The target was a heavy metal transporter from Hyphomicrobiales.

Target sequence: MKRKENPMTTTTFTVPDMTCAHCEKTIRGAVSDALPGADVTIDLAAHSVTIDGDAAKAEEAMREAGYSPERAG

Starting nanobody, numbered sequentially along the chain: QVQLVESGGGLVQPGGSLRLSCAASGFTFSKHIMNWVRQPPGKGLEWVSGIFPRRGFTTYADSVEGRFTIIRDNDKKMVYLQMTSLKTEDTAVYYCAREGGHGNSGFYIDSWVEGQGTQVTVSS

This is the structural model for those sequences.
């Protein structure tokens, strides 16, 4: 059972414009800067970013860095 | 209008140190990812280091990690690059840049450069 109302839930985003190694580094850095200590898993081939933490703050950080995250599912 | 003015470059021997400065104006400095990029002689631009706006998280290219330190001062709207243990391959024009747009086909760092840069020459 997922704890949807807990900000420490796991959320997966699709980020279509994350297309390169620098893009991945920037997204990982943006989330780490906004959410210190959050687990960040990136699959560049799938254009996916999975965050264990505050999904709204992670989404905002990725948008501020110039990317277009979409919630997966 | 946006301005980024780099300074602090010079001629230094291998193993030496330099501190580059970047004065920023014309945008909300405290909300931007700031980067140093460099162009070695006869080569394209190469990303060096970045610093994030919220908590100052830093990133480095593998070739400079452990030798270079990026610093930001939001009050003064300054970015610095403290360089130590300099090598001849660090010779380049260094630019301060805001993290900019990205495309579908890879590296877009050329579009980030807005300043004139500062020359660093590492030579015996």
């Amino acid at each position: 059972m997922k704890r949807k109302e807990n900000p420490m839930t796991t959320t997966t985003f699709t980020v279509p414009d994350m297309t390169c190694a620098h893009c991945e580094k920037t997204i990982r850095g943006a989330v780490s800067d906004a959410l210190p200590g959050a687990d960040v898993t990136i699959d560049l081939a799938a254009h996916s970013v999975t965050i264990d933490g505050d999904a709204a703050k992670a989404e905002e950080a990725m948008r501020e860095a110039g990317y277009s995250p979409e919630r997966a599912g | 209008q946006v301005q980024l003015v780099e300074s602090g470059g010079g001629l230094v021997q291998p193993g030496g140190s330099l501190r580059l400065s970047c004065a920023a104006s014309g945008f909300t400095f405290s909300k931007h990812i700031m980067n140093w990029v460099r162009q070695p002689p006869g080569k394209g631009l190469e990303w060096v280091s970045g610093i994030f706006p919220r908590r100052g998280f830093t990133t480095y290219a593998d070739s400079v990690e452990g030798r270079f330190t990026i610093i930001r001062d939001n009050d003064k709207k300054m970015v610095y690059l403290q360089m130590t243990s300099l090598k001849t391959e660090d010779t380049a024009v260094y630019y301060c840049a805001r993290e900019g747009g990205h495309g579908n086909s890879g590296f877009y760092i050329d579009s980030w450069v807005e300043g004139q840069g500062t020359q660093v020459t590492v030579s015996s």

All structures and changes in binding described here were predicted by computation, not measured.

Step 1 was R54G+F57H. The binder's Arg54 had formed salt bridges with target Glu60 and Glu64 and rested on Asp33 and Ala34, while Phe57 had covered target Gly29, Ser32 and Asp33. Both had hydrogen-bonded to Asp33 through their backbones. On this prediction, R54G+F57H would make binding far weaker. No reliable pose emerged. Losing a positive charge beside acidic residues and making position 57 more polar could each have contributed.

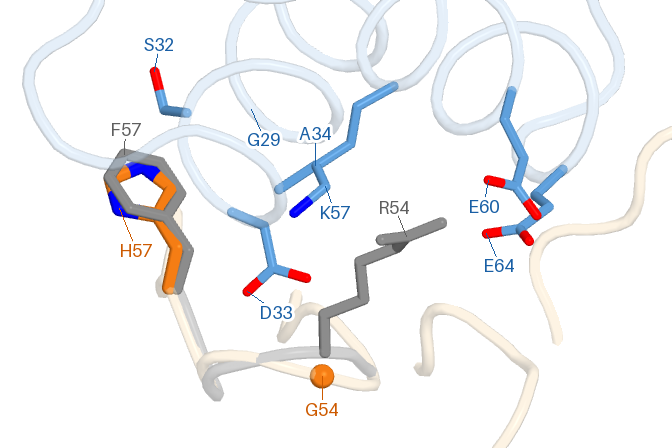
R54G+F57H laid onto the earlier pose, with old side chains gray, new ones orange and target residues, including Asp33, Glu60 and Glu64, blue. The close-ups each come from a single predicted structure, whose polar contacts are dashed; the description keeps to bonds found in a majority of the models.

Step 2 was H102Y, at a histidine that had leaned on target Asp17 and Tyr67. Following H102Y, the modelled complex was less stable. Tyr102 only grazed target Gly66, the binder's Thr59 left target Lys25, and its Arg55 came near the like charge of target Lys57. The larger ring probably could not settle where histidine had been.

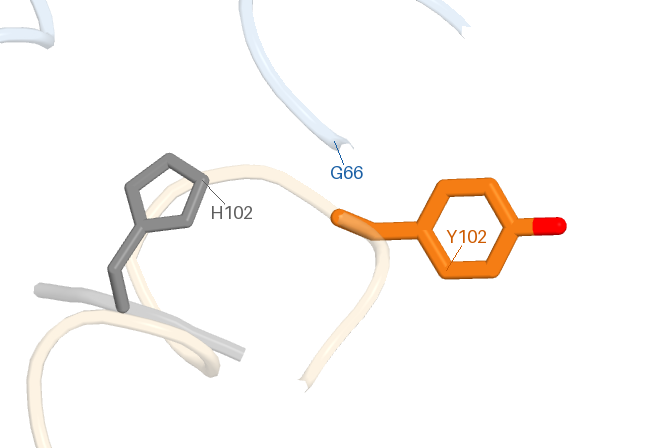
H102Y near target Gly66, with the old binder laid onto the new pose.

Step 3 was E99Y. The binder's Glu99 had hydrogen-bonded to target His22 and Thr26, also packing against the latter. The E99Y variant was expected to show weaker binding than the running best. Tyr99 touched target His22, Thr26, Ala65 and Tyr67 and hydrogen-bonded to Tyr67, while Arg54 lost its salt bridge to target Glu60. The added contacts did not explain the decline, though the ring may have been too bulky here.

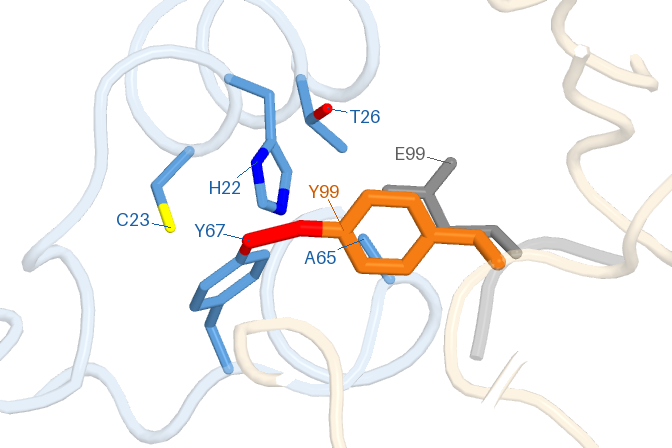
E99Y among target His22, Cys23, Thr26, Ala65 and Tyr67.

Step 4 was F52I+G106T. The binder's Phe52 had lain across Thr26, Gly29, Ala30 and Asp33 on a target helix, and Gly106 had just brushed target Cys20. So, F52I+G106T versus the running best: the variant was predicted to bind far more weakly. It could not be placed with any certainty. Isoleucine may have covered the helix less well than a flat ring, or threonine may have crowded the loop.

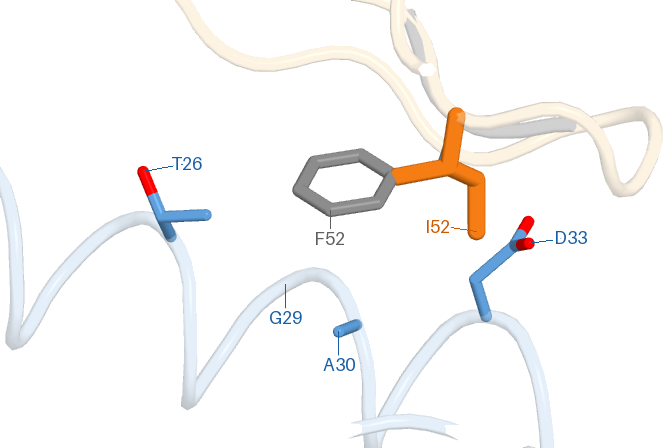
F52I laid onto the earlier pose, beside target Thr26, Gly29, Ala30 and Asp33.

Step 5 was R54Y+R55W. The binder's Arg54 had paired with target Glu60 and Glu64, while Arg55 had hydrogen-bonded to the target backbone at Asp33 and Ala34 and touched Pro36. On this prediction, the pair would make binding weaker. Both aromatics kept their own backbone bonds to Asp33, Tyr54 hydrogen-bonded to Glu64, and Trp55 lay against Asp33 and Pro36. These contacts apparently did not repay the lost salt bridges and arginine hydrogen bonds.

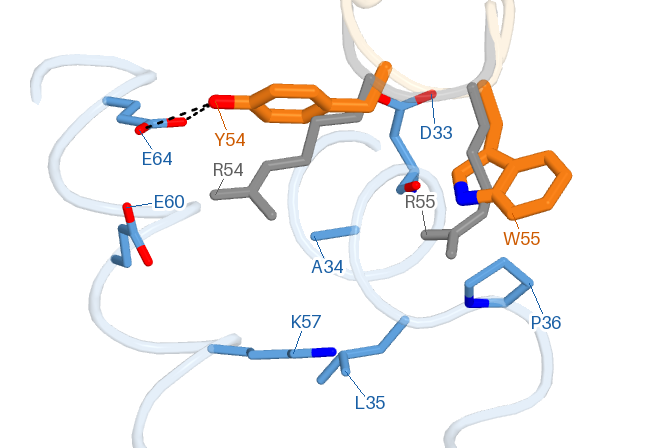
R54Y+R55W with target residues including Asp33, Pro36, Glu60 and Glu64.

Step 6 was R55G+H102Y. The binder's Arg55 had held the end of the target helix at Asp33, Ala34 and neighbouring Pro36, and His102 had met target Asp17 and Tyr67. Following these mutations, the complex was predicted to be far less stable. No dependable arrangement was found. Since H102Y alone had cost less, removing Arg55 probably added to the damage, through lost contacts or a floppier loop.

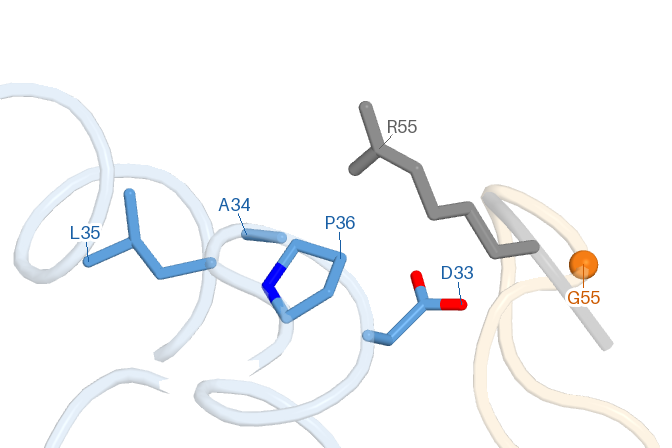
R55G beside target Asp33, Ala34, Leu35 and Pro36.

Step 7 was F57I+E99V. The binder's Phe57 had covered target Gly29, Ser32 and Asp33, and Glu99 had hydrogen-bonded to target His22 and Thr26. The variant was expected to show stronger binding than the running best, and both mutations were carried forward. Ile57 covered the same patch without the backbone bond to Asp33, and Val99 met target Ala65. The pose shifted: binder Asp62 gained a salt bridge to target Lys25, the Gly106 backbone bonded to His22, and Arg55 settled against Asp33. Binder Arg54, Thr59 and Trp112 lost contact with target Glu60, Lys25 and His22, respectively. Compact nonpolar side chains may have allowed better seating, but neither mutation could be credited alone.

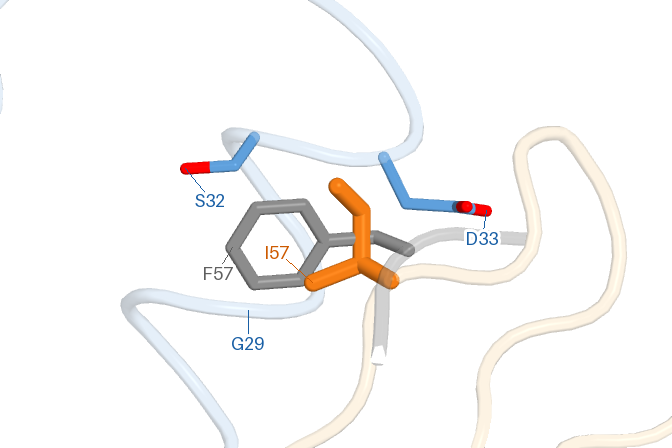
F57I against target Gly29, Ser32 and Asp33.

Step 8 was P53Y, at a proline that had scarcely reached target Asp33. Set against the running best, the P53Y variant bound tighter in the prediction, and it was kept. Tyr53 hydrogen-bonded to target Glu64. The gain might have come from reaching that second helix, or from freeing the binding loop of proline's backbone constraint.

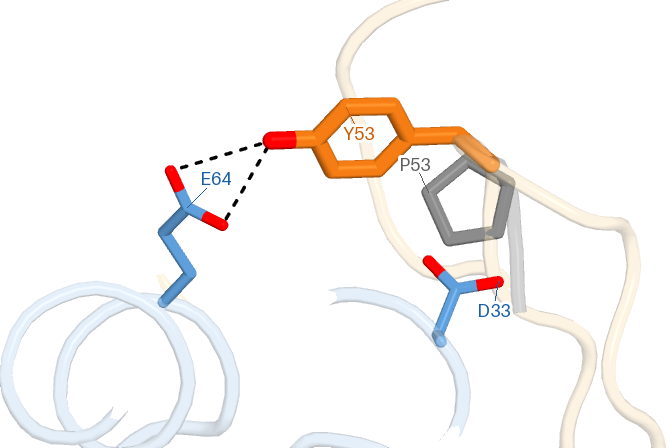
P53Y with target Asp33 and Glu64.

Step 9 was R55G+I109M. The binder's Arg55 had rested on target Asp33 and Pro36, with a backbone bond to Asp33, whereas Ile109 had only skimmed target His22. On this prediction, R55G+I109M would make binding far weaker. The binder had no well-defined placement. Arg55 was the likelier loss, given its fuller contacts and step 6, although R55G was not tested alone.

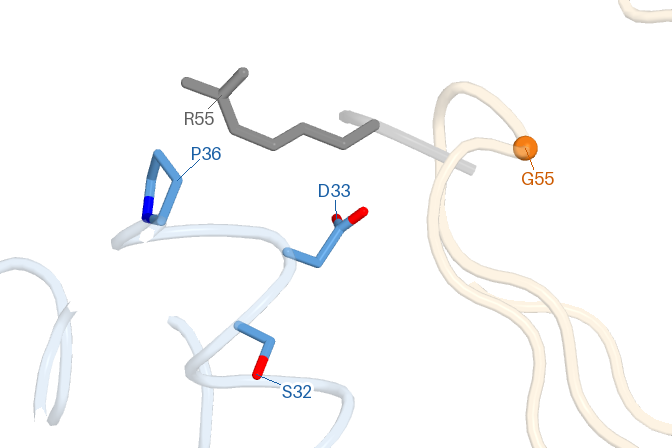
R55G laid onto the earlier pose, near target Ser32, Asp33 and Pro36.

Step 10 was F52V+R55H+G106S. The binder's Phe52 had spanned the target helix from Thr26 to Asp33, and Arg55 had touched Asp33 and Pro36. The Gly106 backbone had by then formed hydrogen bonds with target His22, Tyr67 and the backbone of Gly66. Following the triple mutation, the computed complex was far less stable. It gave no trustworthy pose. Any of the three changes could have been responsible, since each altered a well-engaged position.

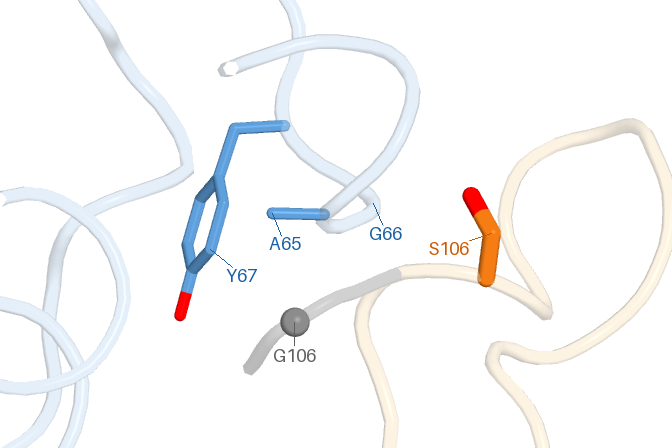
G106S laid onto the earlier pose, beside target Ala65, Gly66 and Tyr67.

Step 11 was R55M+I109P. The binder's Arg55 had lain against target Asp33 and Pro36, and Ile109 had made marginal contact with target His22. The variant was expected to show far weaker binding than the running best. Met55 preserved the packing and the backbone bond to Asp33, while Pro109 had no lasting contact. The pose moved, and binder Gly106 lost its bonds to target His22, Gly66 and Tyr67. Proline plausibly distorted the loop carrying Gly106, though the lost charge at position 55 may also have mattered.

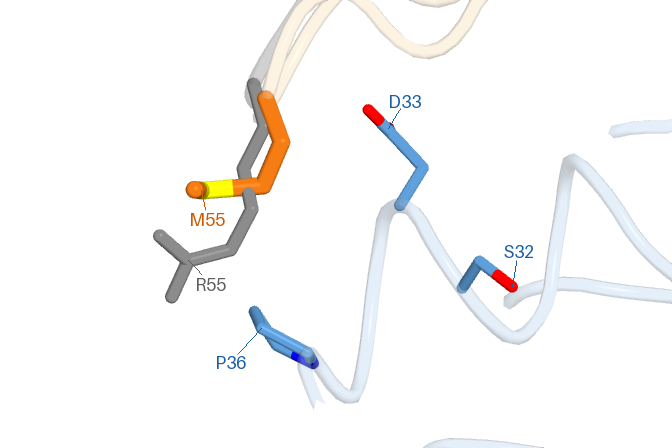
R55M with target Ser32, Asp33 and Pro36.

Step 12 was I33L+Y53F+S105T. The binder's Ile33 had touched target Ala65, Tyr53 had hydrogen-bonded to target Glu64, and Ser105 had grazed target Gly66. So, this variant versus the running best: it was predicted to bind tighter, and all three mutations were retained. Leu33 still met Ala65, Phe53 lightly touched Asp33 and Glu64, and Thr105 stayed at the edge of Gly66. Binder Ile57 gained a backbone bond to target Asp33. A subtle improvement in fit seemed likely, with no single mutation identifiable as the cause, and the tyrosine hydroxyl appeared dispensable.

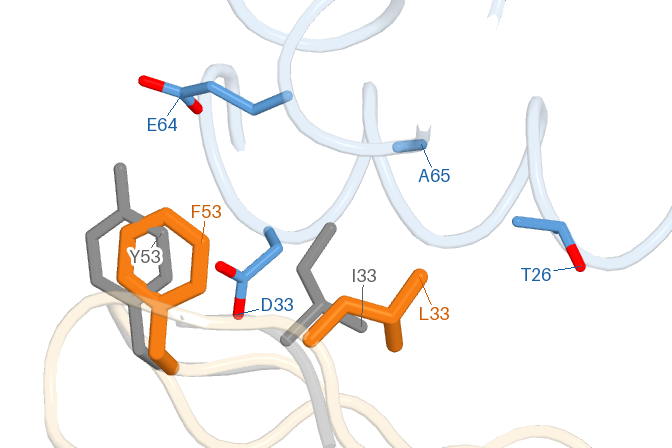
I33L+Y53F with target Thr26, Asp33, Glu64 and Ala65.

Step 13 was F52H, at the ring that had covered target Thr26, Gly29, Ala30 and Asp33. On this prediction, F52H would make binding far weaker. No convincing pose remained. Glycine and alanine leave a shallow, nonpolar patch on a helix, and the smaller, more polar histidine probably suited it much less well than phenylalanine.

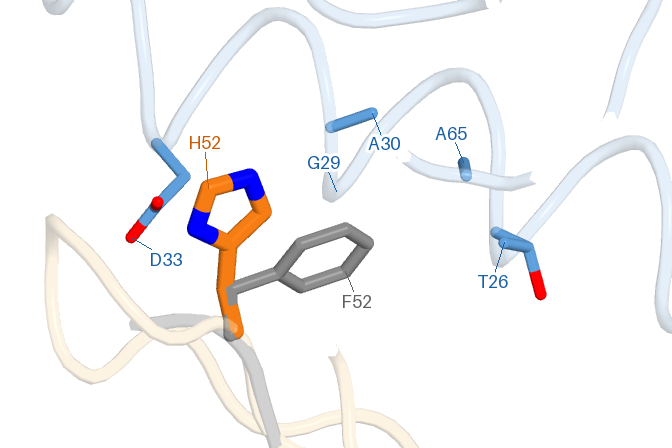
F52H laid onto the earlier pose, with target Thr26, Gly29, Ala30, Asp33 and Ala65.

Step 14 was N104G, at an asparagine with no persistent target contact. Following N104G, the modelled complex was about equally stable, and the running best kept Asn104. Gly104 only brushed target Gly66, suggesting that the side chain here contributed little.

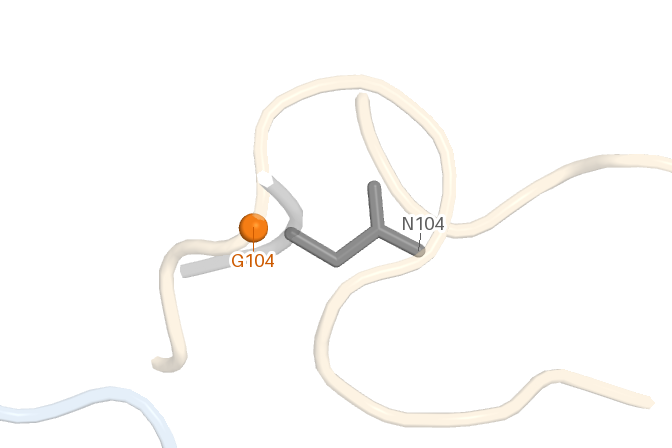
N104G, with no target residue close enough to be drawn.

Step 15 was I57N. The binder's Ile57 had sat on target Gly29, Ser32 and Asp33, with a backbone bond to Asp33. The I57N variant was expected to show weaker binding than the running best. Asn57 kept its hold on Asp33 but lost Gly29 and Ser32. A polar amide was probably a poorer cover for this stretch of helix than a hydrophobic side chain.

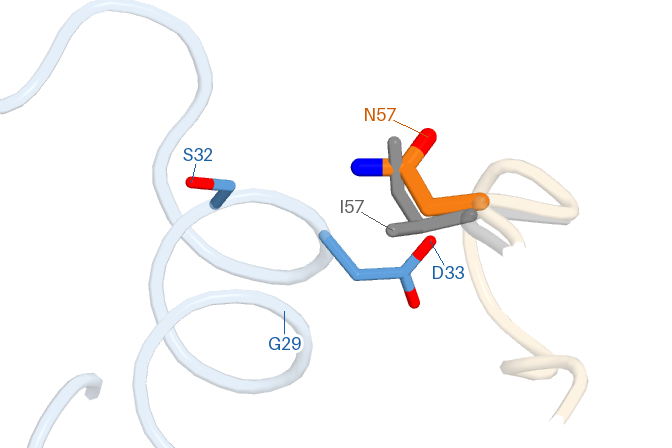
I57N beside target Gly29, Ser32 and Asp33.

Step 16 was F52L+R54Q. The binder's Phe52 had covered the target patch around Gly29 and Ala30, and Arg54 had engaged target Asp33 and Ala34 and formed a salt bridge with Glu64. Compared with the running best, the variant was predicted to bind far more weakly. Its position on the target was unresolved. Leucine preserved hydrophobicity and glutamine polarity, so the flat ring, the positive charge or both had probably mattered.

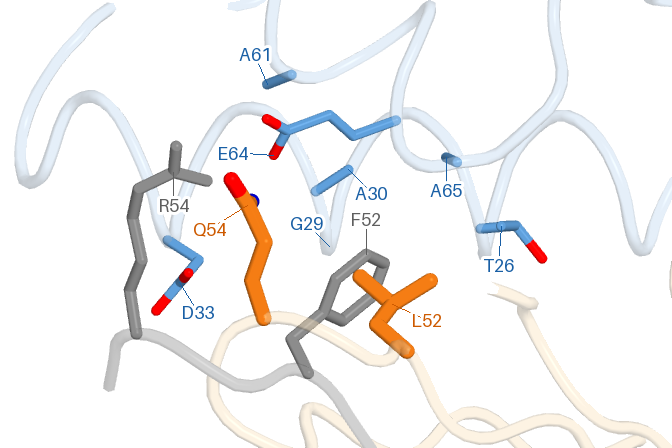
F52L+R54Q laid onto the earlier pose, with target residues including Gly29, Ala30, Asp33 and Glu64.

The best design overall came from step 12 and carried I33L+P53F+F57I+E99V+S105T. It was predicted to bind far better than the starting nanobody, and its interface was modelled with confidence.

Final sequence: QVQLVESGGGLVQPGGSLRLSCAASGFTFSKHLMNWVRQPPGKGLEWVSGIFFRRGITTYADSVEGRFTIIRDNDKKMVYLQMTSLKTEDTAVYYCARVGGHGNTGFYIDSWVEGQGTQVTVSS

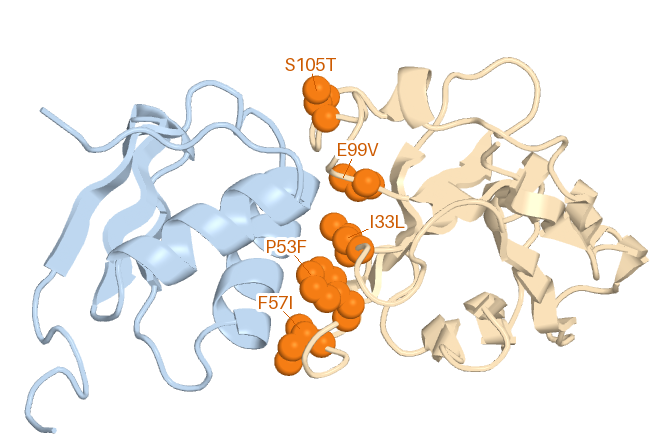
The whole final complex, with the target pale blue, the binder pale orange and the side chains that differ from the start as orange spheres.

The predictions favored a binder that gripped the target helix around Asp33. They favored phenylalanine at binder position 52 over target Gly29 and Ala30, a hydrophobic residue such as isoleucine at 57, and backbone hydrogen bonds from positions 54 to 57 converging on Asp33. Arginine appeared preferable at 54, facing target Glu64, and at 55, by Asp33 and Pro36, although neither was mutated alone.

Elsewhere, the favored design placed aliphatic Leu33 and Val99 against target Ala65 and had an aromatic residue instead of proline at 53. Its Trp47 lay on target His22 and Lys25, and that lysine also met binder Asp62, Glu65 and the Tyr60 backbone. Binder Gly106 offered its backbone to target His22, Gly66 and Tyr67, with Phe107 resting on target Asp17.

The predictions argued against histidine at binder position 52, asparagine at 57, and tyrosine at 99 or 102. On the less certain evidence of combined mutations, they also disfavored aliphatic residues at 52, removing either arginine, adding a side chain at 106, and proline at 109.